Nanobody variants against an mRNA interferase

The target is an mRNA interferase from the Microgenomates group: MARIIKRGEIWLINLEPGFGKEIHKKRPALIISKNFINHQTNHVIIVPASSQMPAILGIEMVLIDKIKGLDKKSVLLPVFIKSIDQERLIKKIGVIPKIKLQEVEEAIKIVLDLKKETYLN

The starting nanobody, numbered sequentially along its chain: EVQLVESGGGLVQAGGSLGLSCSASGLIFSLVGMGWYRQAPGKQREFVARINTSGRTWYADTVKGRFTISRDNAKNTVYLQMNSLKPEDTAVYYCSSLDYKDNEYWGQGTLVTVSS

Predicted complex (target, then binder):
Amino acid sequence: MARIIKRGEIWLINLEPGFGKEIHKKRPALIISKNFINHQTNHVIIVPASSQMPAILGIEMVLIDKIKGLDKKSVLLPVFIKSIDQERLIKKIGVIPKIKLQEVEEAIKIVLDLKKETYLN
Amino acid sequence: EVQLVESGGGLVQAGGSLGLSCSASGLIFSLVGMGWYRQAPGKQREFVARINTSGRTWYADTVKGRFTISRDNAKNTVYLQMNSLKPEDTAVYYCSSLDYKDNEYWGQGTLVTVSS
């Protein structure tokens, strides 16, 4: 770990083991936490990516493609937003385009029911 | 107004030691992380060390085991103790921080020259 971790960066990370027979895997994740938080605390907040494409892309998911260091189409999964210790960060692989970061922000609002505008009921 | 002021730079022989200080004002020091960066002539500024609000530290691989970052919240000061200095450690050393609004603050730097 050599430098300040910035919001919008994509890092290769070591995820925590899941339940049962899940295996440790390194996977890309988006840093979504504010630079100030990344600098002052032991943790970052991430949204993991998966190369396993769903049959139907939900509105709470964000497709990413052609980011340097990502060989495959991937989907960011805000439903799996989590805090991880900064020691789990292995290397920076890229920076998400601003338009895609905005899509992730909207997807997080959906997943967490934040600042929901009234829909025509 | 946030001000970061480095001191302690100078000329030192290879194998020697030098301690740097950075005084901070205009921010709530105990609520921010602090860092040290360096820039050698003709090179990009590079990370050296940082310390967060709980006292956890991170180091560049090139300085790990030789340099120690520490902080004194009562004095609003961050330190960099540099031991076993090498000529390649010659650089201008900058202290840095971020505020709540992600504004970056940098000192004017202090020159460290390590002679062989």
């Amino acid at each position: 770990m050599a430098r300040i971790i910035k919001r919008g960066e994509i890092w290769l990370i070591n995820l925590e083991p899941g339940f049962g027979k899940e295996i440790h895997k390194k996977r890309p994740a988006l840093i979504i936490s504010k630079n100030f938080i990344n600098h002052q605390t032991n943790h970052v907040i991430i949204v993991p990516a998966s190369s396993q494409m769903p049959a139907i892309l939900g509105i709470e998911m964000v497709l990413i493609d052609k980011i340097k260091g990502l060989d495959k189409k991937s989907v960011l999964l805000p439903v799996f937003i989590k805090s991880i210790d900064q020691e789990r960060l292995i290397k920076k692989i890229g920076v998400i385009p601003k338009i895609k970061l905005q899509e992730v922000e909207e997807a997080i609002k959906i997943v967490l029911d934040l600042k929901k505008e009234t829909y025509l009921n | 107004e946030v001000q970061l002021v480095e001191s302690g730079g100078g000329l030192v022989q290879a194998g020697g030691s030098l301690g740097l200080s950075c005084s901070a004002s205009g921010l709530i020091f105990s609520l921010v992380g602090m860092g040290w960066y360096r820039q050698a002539p003709g090179k990009q500024r590079e990370f050296v060390a940082r310390i967060n609000t709980s006292g956890r530290t991170w180091y560049a691989d090139t300085v790990k085991g030789r340099f120690t970052i520490s902080r004194d919240n009562a004095k609003n000061t961050v330190y960099l103790q540099m031991n076993s200095l090498k000529p390649e450690d010659t650089a201008v050393y900058y202290c840095s921080s971020l505020d709540y609004k992600d504004n970056e603050y940098w000192g004017q730097g202090t020159l460290v020259t390590v002679s062989s």

Every structure and outcome here comes from computed predictions, with no affinity measured.

Variant 1. The binder's Asn52, in CDR2, rests against target Gln40 and hydrogen bonds to Asn42 and the Thr41 backbone. Its Tyr100, in CDR3, lies against target Phe36. True or false: Asn52Leu with Tyr100His would outperform the starting design. Result: False, it is predicted to underperform badly. No reliable binding pose emerges. Leucine cannot make asparagine's side-chain hydrogen bonds, and histidine is a more polar partner for Phe36, so either replacement could be responsible.

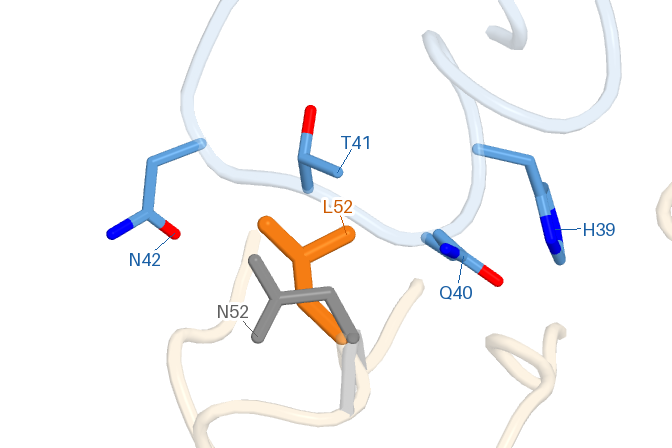
Asn52Leu is overlaid on the earlier pose near target Gln40, Thr41 and Asn42, with the old side chain gray, the new one orange and target residues blue. In every panel, a dashed line is a polar contact in that particular model; the text counts only contacts that most of the models share.

Variant 2. The binder's Gly33, in CDR1, only grazes target His39 and Gln40, as its Asp99, in CDR3, does target Phe36. Please excuse the basic question, but what do Gly33Leu and Asp99Tyr do to affinity? Result: They sharply reduce predicted affinity. The binder cannot be placed with confidence. Both replacements add bulk, but the faint original contacts do not explain the loss.

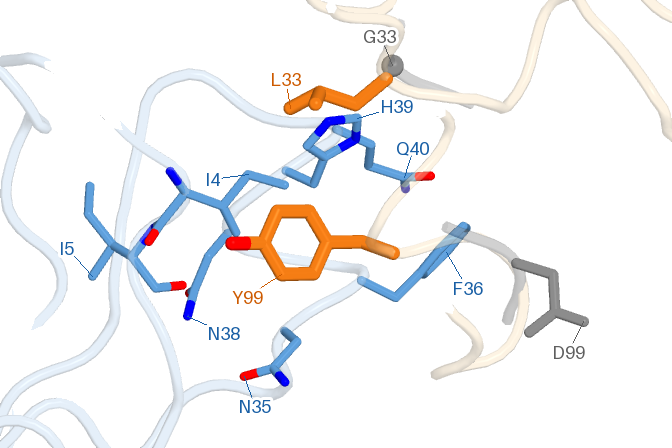
Asp99Tyr and Gly33Leu are overlaid on the earlier pose near target Phe36, His39 and Gln40.

Variant 3. In CDR3, Leu98 sits against target Asn35 and His39. The binder's Asp102 contacts target Lys34 and Asn35, forming a salt bridge with the lysine and a hydrogen bond to the Phe36 backbone. How do Leu98Gly and Asp102Gly change affinity? Result: They are expected to lower it greatly. No dependable complex is found. Two glycines remove both contacting side chains and may also loosen the loop.

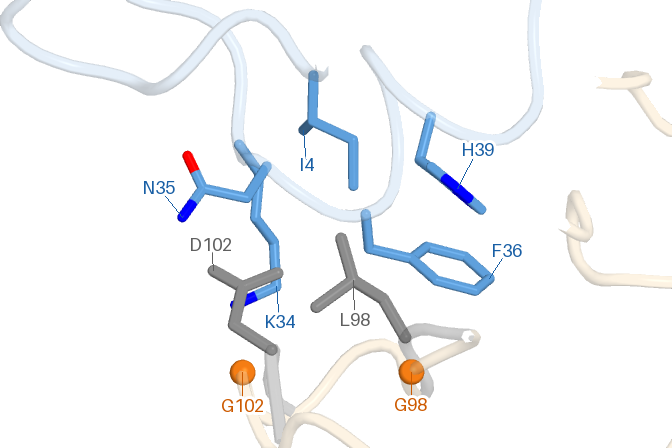
Asp102Gly and Leu98Gly are set on the earlier pose beside target Lys34, Asn35, Phe36 and His39.

Variant 4. Target Phe36 is brushed by the binder's Asp99 and met more fully by its Tyr100. True or false: Asp99Thr with Tyr100His would beat the best design so far. Result: False, predicted binding falls far short. The pose is uncertain. Tyr100His has now appeared in two poor variants, which casts suspicion on it without isolating it.

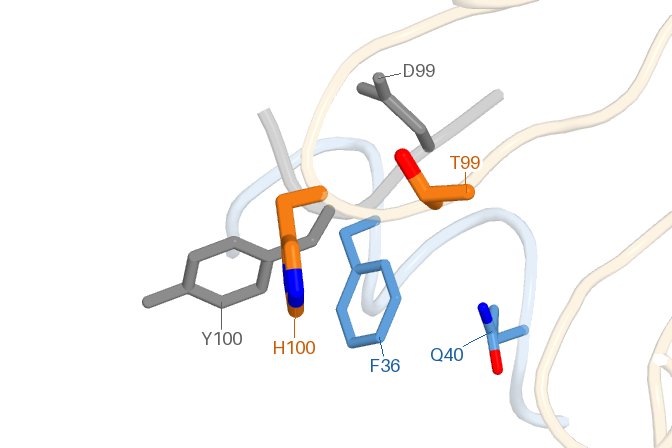
Tyr100His and Asp99Thr appear with target Phe36 and Gln40.

Variant 5. The binder's Gly33 scarcely reaches target His39 and Gln40, while its Asp102 pairs with target Lys34. What do Gly33Leu and Asp102Arg do to affinity? Result: They reduce it steeply in the prediction. There is no trustworthy pose to inspect. Arginine puts a positive charge near the lysine, so repulsion is plausible, though the leucine may contribute.

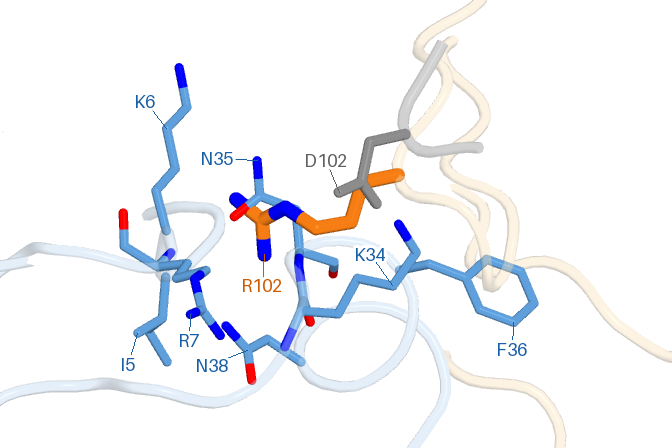
Asp102Arg is overlaid on the earlier pose near target Arg7, Lys34, Asn35 and Phe36.

Variant 6. Arg50, in CDR2, hydrogen bonds to target Gln86, and the binder's Asp99 skims target Phe36. How do Arg50Ser and Asp99Ser change affinity? Result: They are predicted to lower it substantially. The binder finds no convincing position. Serine is probably too short to reach the target from position 50, although the effect of Asp99Ser cannot be separated out.

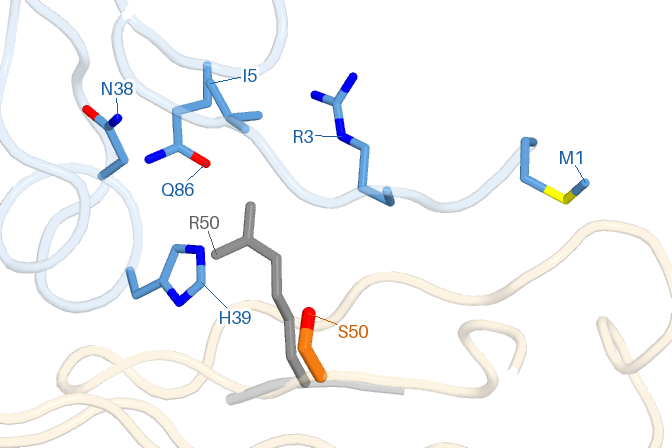
Arg50Ser is shown with target Arg3, His39 and Gln86.

Variant 7. The binder's Asp102 forms its salt bridge with target Lys34, and Glu104, also in CDR3, lightly touches target Lys6. True or false: Asp102Asn with Glu104Gln would bind better than the best design so far. Result: False, it is expected to bind far worse. Its placement is unresolved. The amides keep roughly the same shapes but remove two negative charges near target lysines, suggesting that charge matters here.

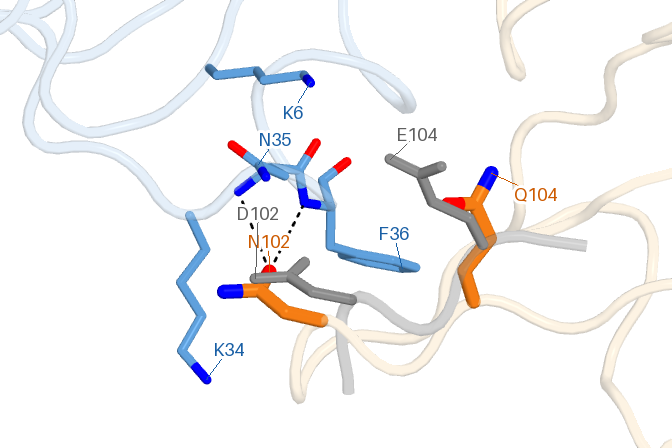
Asp102Asn and Glu104Gln appear with target Lys6, Lys34, Asn35 and Phe36.

Variant 8. Leu31, in CDR1, makes glancing contact with target Phe36 and Gln40, while the binder's Asp102 nestles against target Lys34 and Asn35. Put simply, what do Leu31Ile and Asp102Tyr do to affinity? Result: They greatly reduce computed affinity. No clear arrangement emerges. A bulky, neutral ring in place of aspartate seems a likelier cause than the modest change at position 31.

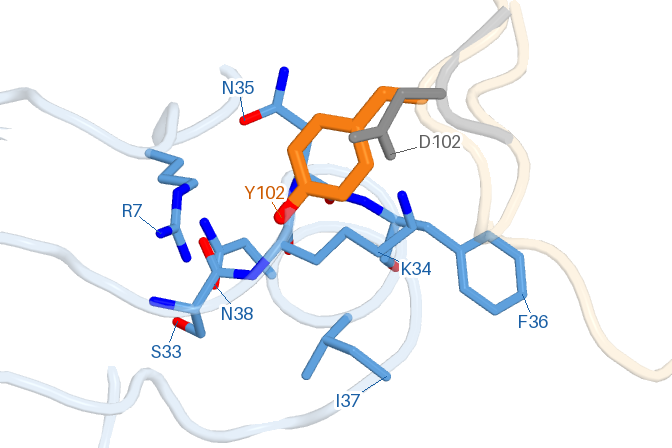
Asp102Tyr is set on the earlier pose among target Lys34, Asn35, Phe36 and their neighbours.

Variant 9. Val32, in CDR1, just reaches target Phe36, whose backbone hydrogen bonds to the binder's Asp102. How do Val32Ile and Asp102Ala change affinity? Result: They are predicted to lower it severely. The complex cannot be modelled reliably. Alanine can supply neither that hydrogen bond nor the salt bridge, which may explain the drop.

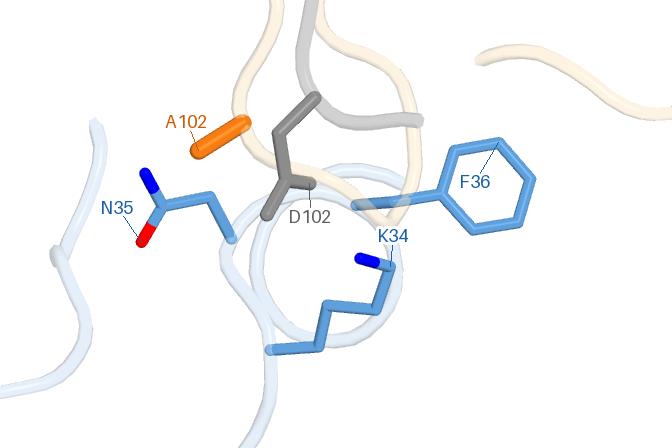
Asp102Ala is overlaid on the earlier pose beside target Lys34, Asn35 and Phe36.

Variant 10. Thr53, in CDR2, leans on target Gln40 and hydrogen bonds to its backbone through both main chain and side chain. The binder's Asp99 grazes target Phe36. True or false: Thr53Val with Asp99Leu would outperform the best design so far. Result: False, predicted binding is much weaker, and the starting design still stands. No pose is credible. Valine has threonine's shape without its hydroxyl, a possible cost, but the leucine could also disturb CDR3.

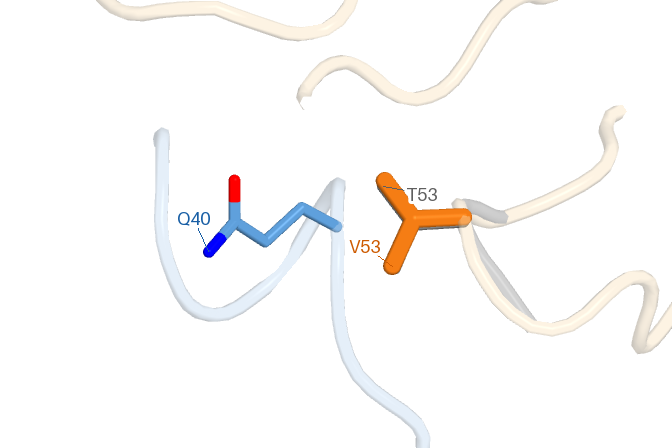
Thr53Val is set on the earlier pose next to target Gln40.

Variant 11. The binder's Gly33 hardly meets target His39 and Gln40, its Arg50 bonds to target Gln86, and its Thr53 bonds to the target's Gln40 backbone. What do Gly33Ile, Arg50His and Thr53Ser do to affinity? Result: They raise predicted affinity, and all three are carried forward. The pose shifts, with Ile33 fitting against target Phe36, His39 and Gln40, His50 resting on His39, and Ser53 hydrogen bonding to Gln40. The binder's Asn52 trades its bonds to target Thr41 and Asn42 for one to the Gln40 backbone. Its Asp102 gains a bond to the target's Asn35 backbone, while its Phe47 leaves target Arg3. Isoleucine plausibly fills space that glycine left empty, but no replacement is isolated. The poor Leu33 variants suggest that shape or the accompanying replacements matter too.

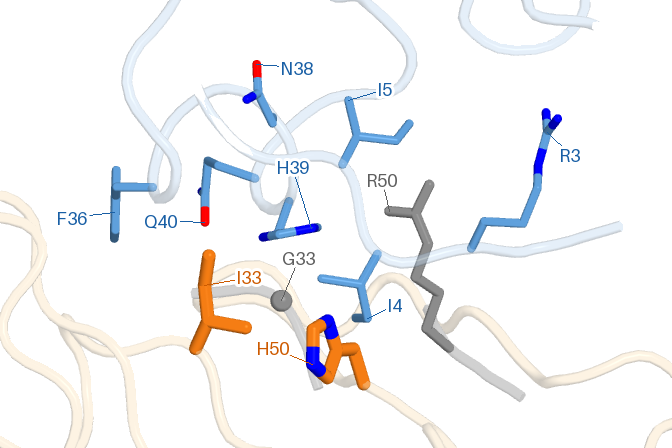
Arg50His and Gly33Ile are shown with target Phe36, His39 and Gln40.

Variant 12. The binder's Ser54 now only brushes target Gln40. Its Asp99 skims target Phe36, and its Tyr100 lies against that residue. How do Ser54Ala, Asp99Asn and Tyr100Phe change affinity? Result: They are expected to leave it about the same, and are not kept. Ala54 and Asn99 remain peripheral, while Phe100 retains the Phe36 contact and adds a hydrogen bond from its backbone to target Lys34. The tyrosine hydroxyl therefore appears dispensable.

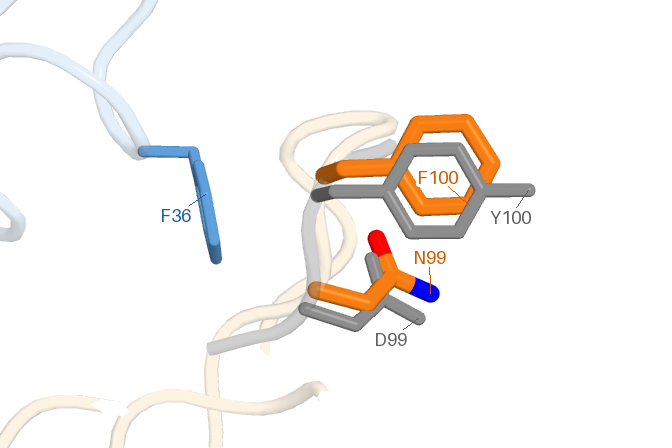
Tyr100Phe and Asp99Asn appear beside target Phe36.

Variant 13. The binder's Ser53 hydrogen bonds to target Gln40, and its Tyr100 rests on target Phe36. True or false: Ser53Thr with Tyr100Ile would outperform the best design so far. Result: True, it is predicted to bind better, and both replacements are kept. Thr53 bonds to Gln40 through both side chain and backbone, and also contacts Phe36. Ile100 stays against Phe36 while its backbone bonds to target Lys34. Target His39 gains a backbone hydrogen bond with the binder's His50 and contact with its Leu98. Threonine's extra methyl group may tighten the fit, though the isoleucine could equally contribute.

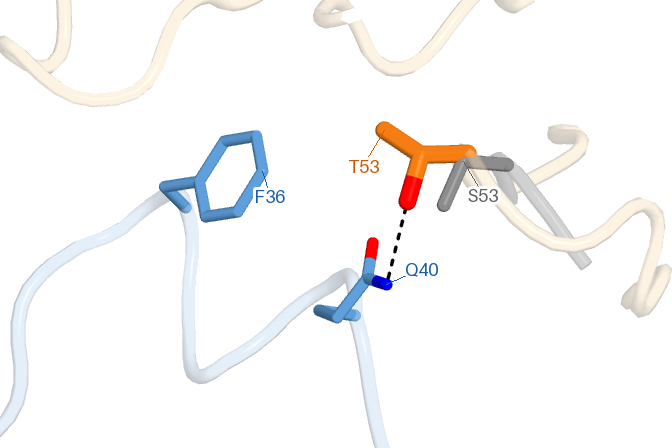
Ser53Thr is shown with target Phe36 and Gln40.

Variant 14. The binder's Leu31 grazes target Phe36, its Thr53 engages target Phe36 and Gln40, and its Asp102 bonds to the target backbone at Asn35 and Phe36. Another basic question: what do Leu31Val, Thr53Val and Asp102Glu do to affinity? Result: They reduce modelled affinity and are dropped. Val31 stays marginal, and Glu102 preserves aspartate's contacts. Val53 still meets Gln40 but loses the side-chain hydrogen bond and the Phe36 contact. Bonds from the binder's His50 to target His39 and its Trp58 to target Asn42 also disappear. The missing hydroxyl is a plausible but unproven cause.

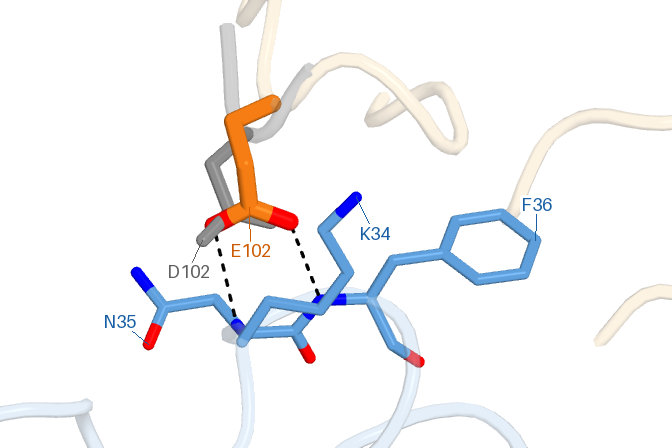
Asp102Glu appears with target Lys34, Asn35 and Phe36.

Variant 15. The binder's Ser54 and Asp99 make only faint contact with target Gln40 and Phe36, respectively. How do Ser54Ala and Asp99Pro change affinity? Result: They are predicted to lower it drastically. No reliable pose remains, and such slight contacts do not explain why. Ser54Ala is tolerated in variant 12, so suspicion falls on proline, whose rigid backbone could distort CDR3.

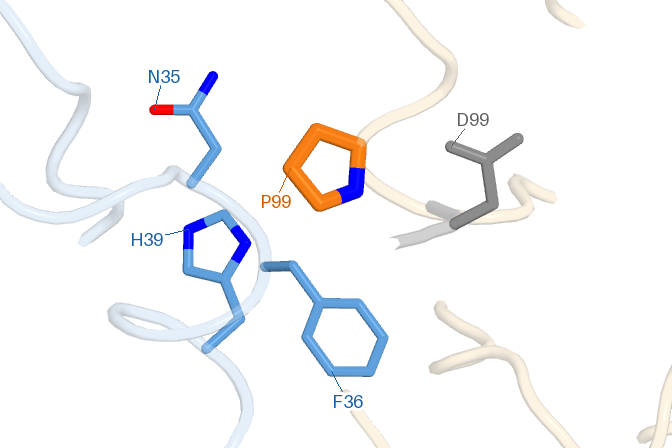
Asp99Pro is overlaid on the earlier pose near target Asn35, Phe36 and His39.

Variant 16. The binder's Ile33 fits against target Phe36, His39 and Gln40, and its Asp102 holds the target backbone at Asn35 and Phe36. True or false: Ile33Asn with Asp102Leu would improve on the best design so far. Result: False, computed binding is far poorer. The binder's position is left uncertain. A polar group at a packing site and a hydrocarbon at a hydrogen-bonding site may both be mismatched.

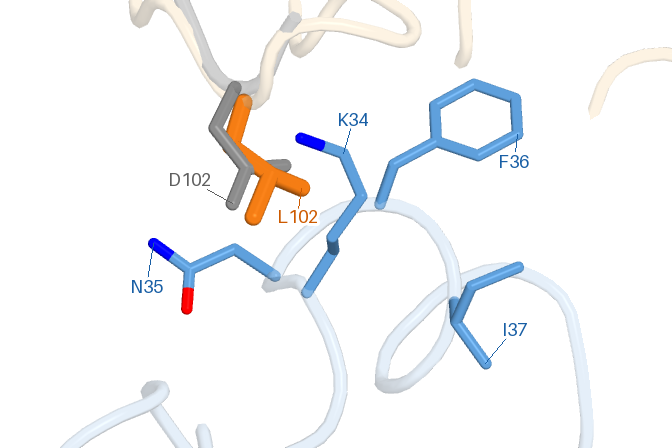
Asp102Leu is set on the earlier pose beside target Lys34, Asn35, Phe36 and Ile37.

Variant 17. The binder's His50 rests on target His39 and bonds to its backbone, while the binder's Ser54 brushes target Gln40. What do His50Arg and Ser54Glu do to affinity? Result: They raise predicted affinity, and both are kept. Arg50 retains the His39 contacts and adds a hydrogen bond to the target's Arg3 backbone, and the binder's Thr53 settles against Gln40. Glu54 remains peripheral. Arginine's longer reach is a reasonable explanation, although an effect of glutamate's charge cannot be excluded.

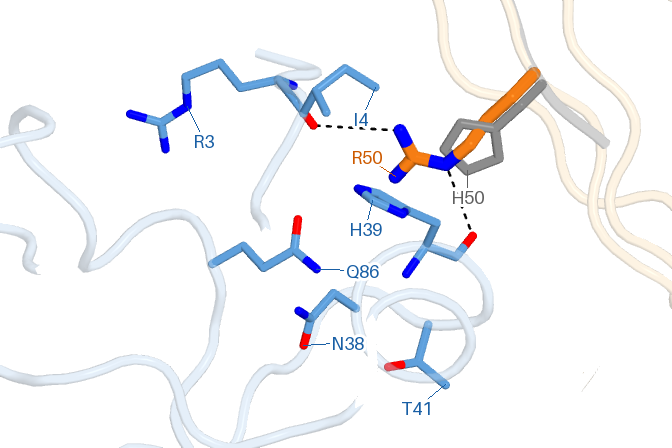
His50Arg is shown with target Arg3, His39 and Gln86.

Variant 17 is the best design overall: EVQLVESGGGLVQAGGSLGLSCSASGLIFSLVIMGWYRQAPGKQREFVARINTEGRTWYADTVKGRFTISRDNAKNTVYLQMNSLKPEDTAVYYCSSLDIKDNEYWGQGTLVTVSS

Its net changes are Gly33Ile, Ser54Glu and Tyr100Ile, since positions 50 and 53 return to their original residues. It is predicted to bind far better than the starting design, with moderate confidence in the modelled interface.

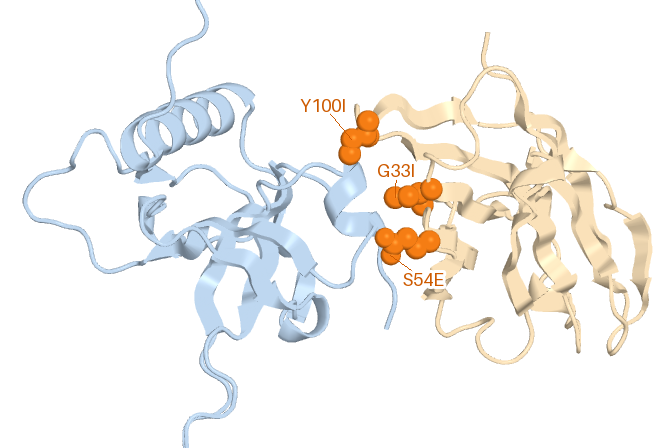
The whole final complex shows the target in pale blue and the binder in pale orange, with side chains that differ from the start as orange spheres.

What does this target want from a binder? The predictions favor nonpolar packing around target Phe36, flanked by hydrogen bonds to the target's backbone. The binder's Ile33, Leu98 and Ile100 supply that packing, and position 100 need not be aromatic. In CDR2, they favor a long hydrogen-bond donor, Arg50, spanning target Arg3 and His39, with the small polar Asn52 and Thr53 engaging target Gln40. Binder position 102 appears to suit an acidic side chain that accepts bonds from the target backbone at Asn35 and Phe36. The framework's Tyr37, Phe47, Trp58 and Asp61 region extends the interface over the target's N-terminus.

The predictions argue against removing the binder's negative charge at 102, and against proline at 99, histidine at 100 or valine at 53. At position 33, variants with leucine or asparagine fare poorly. Because every variant combines replacements, each of these preferences remains an inference.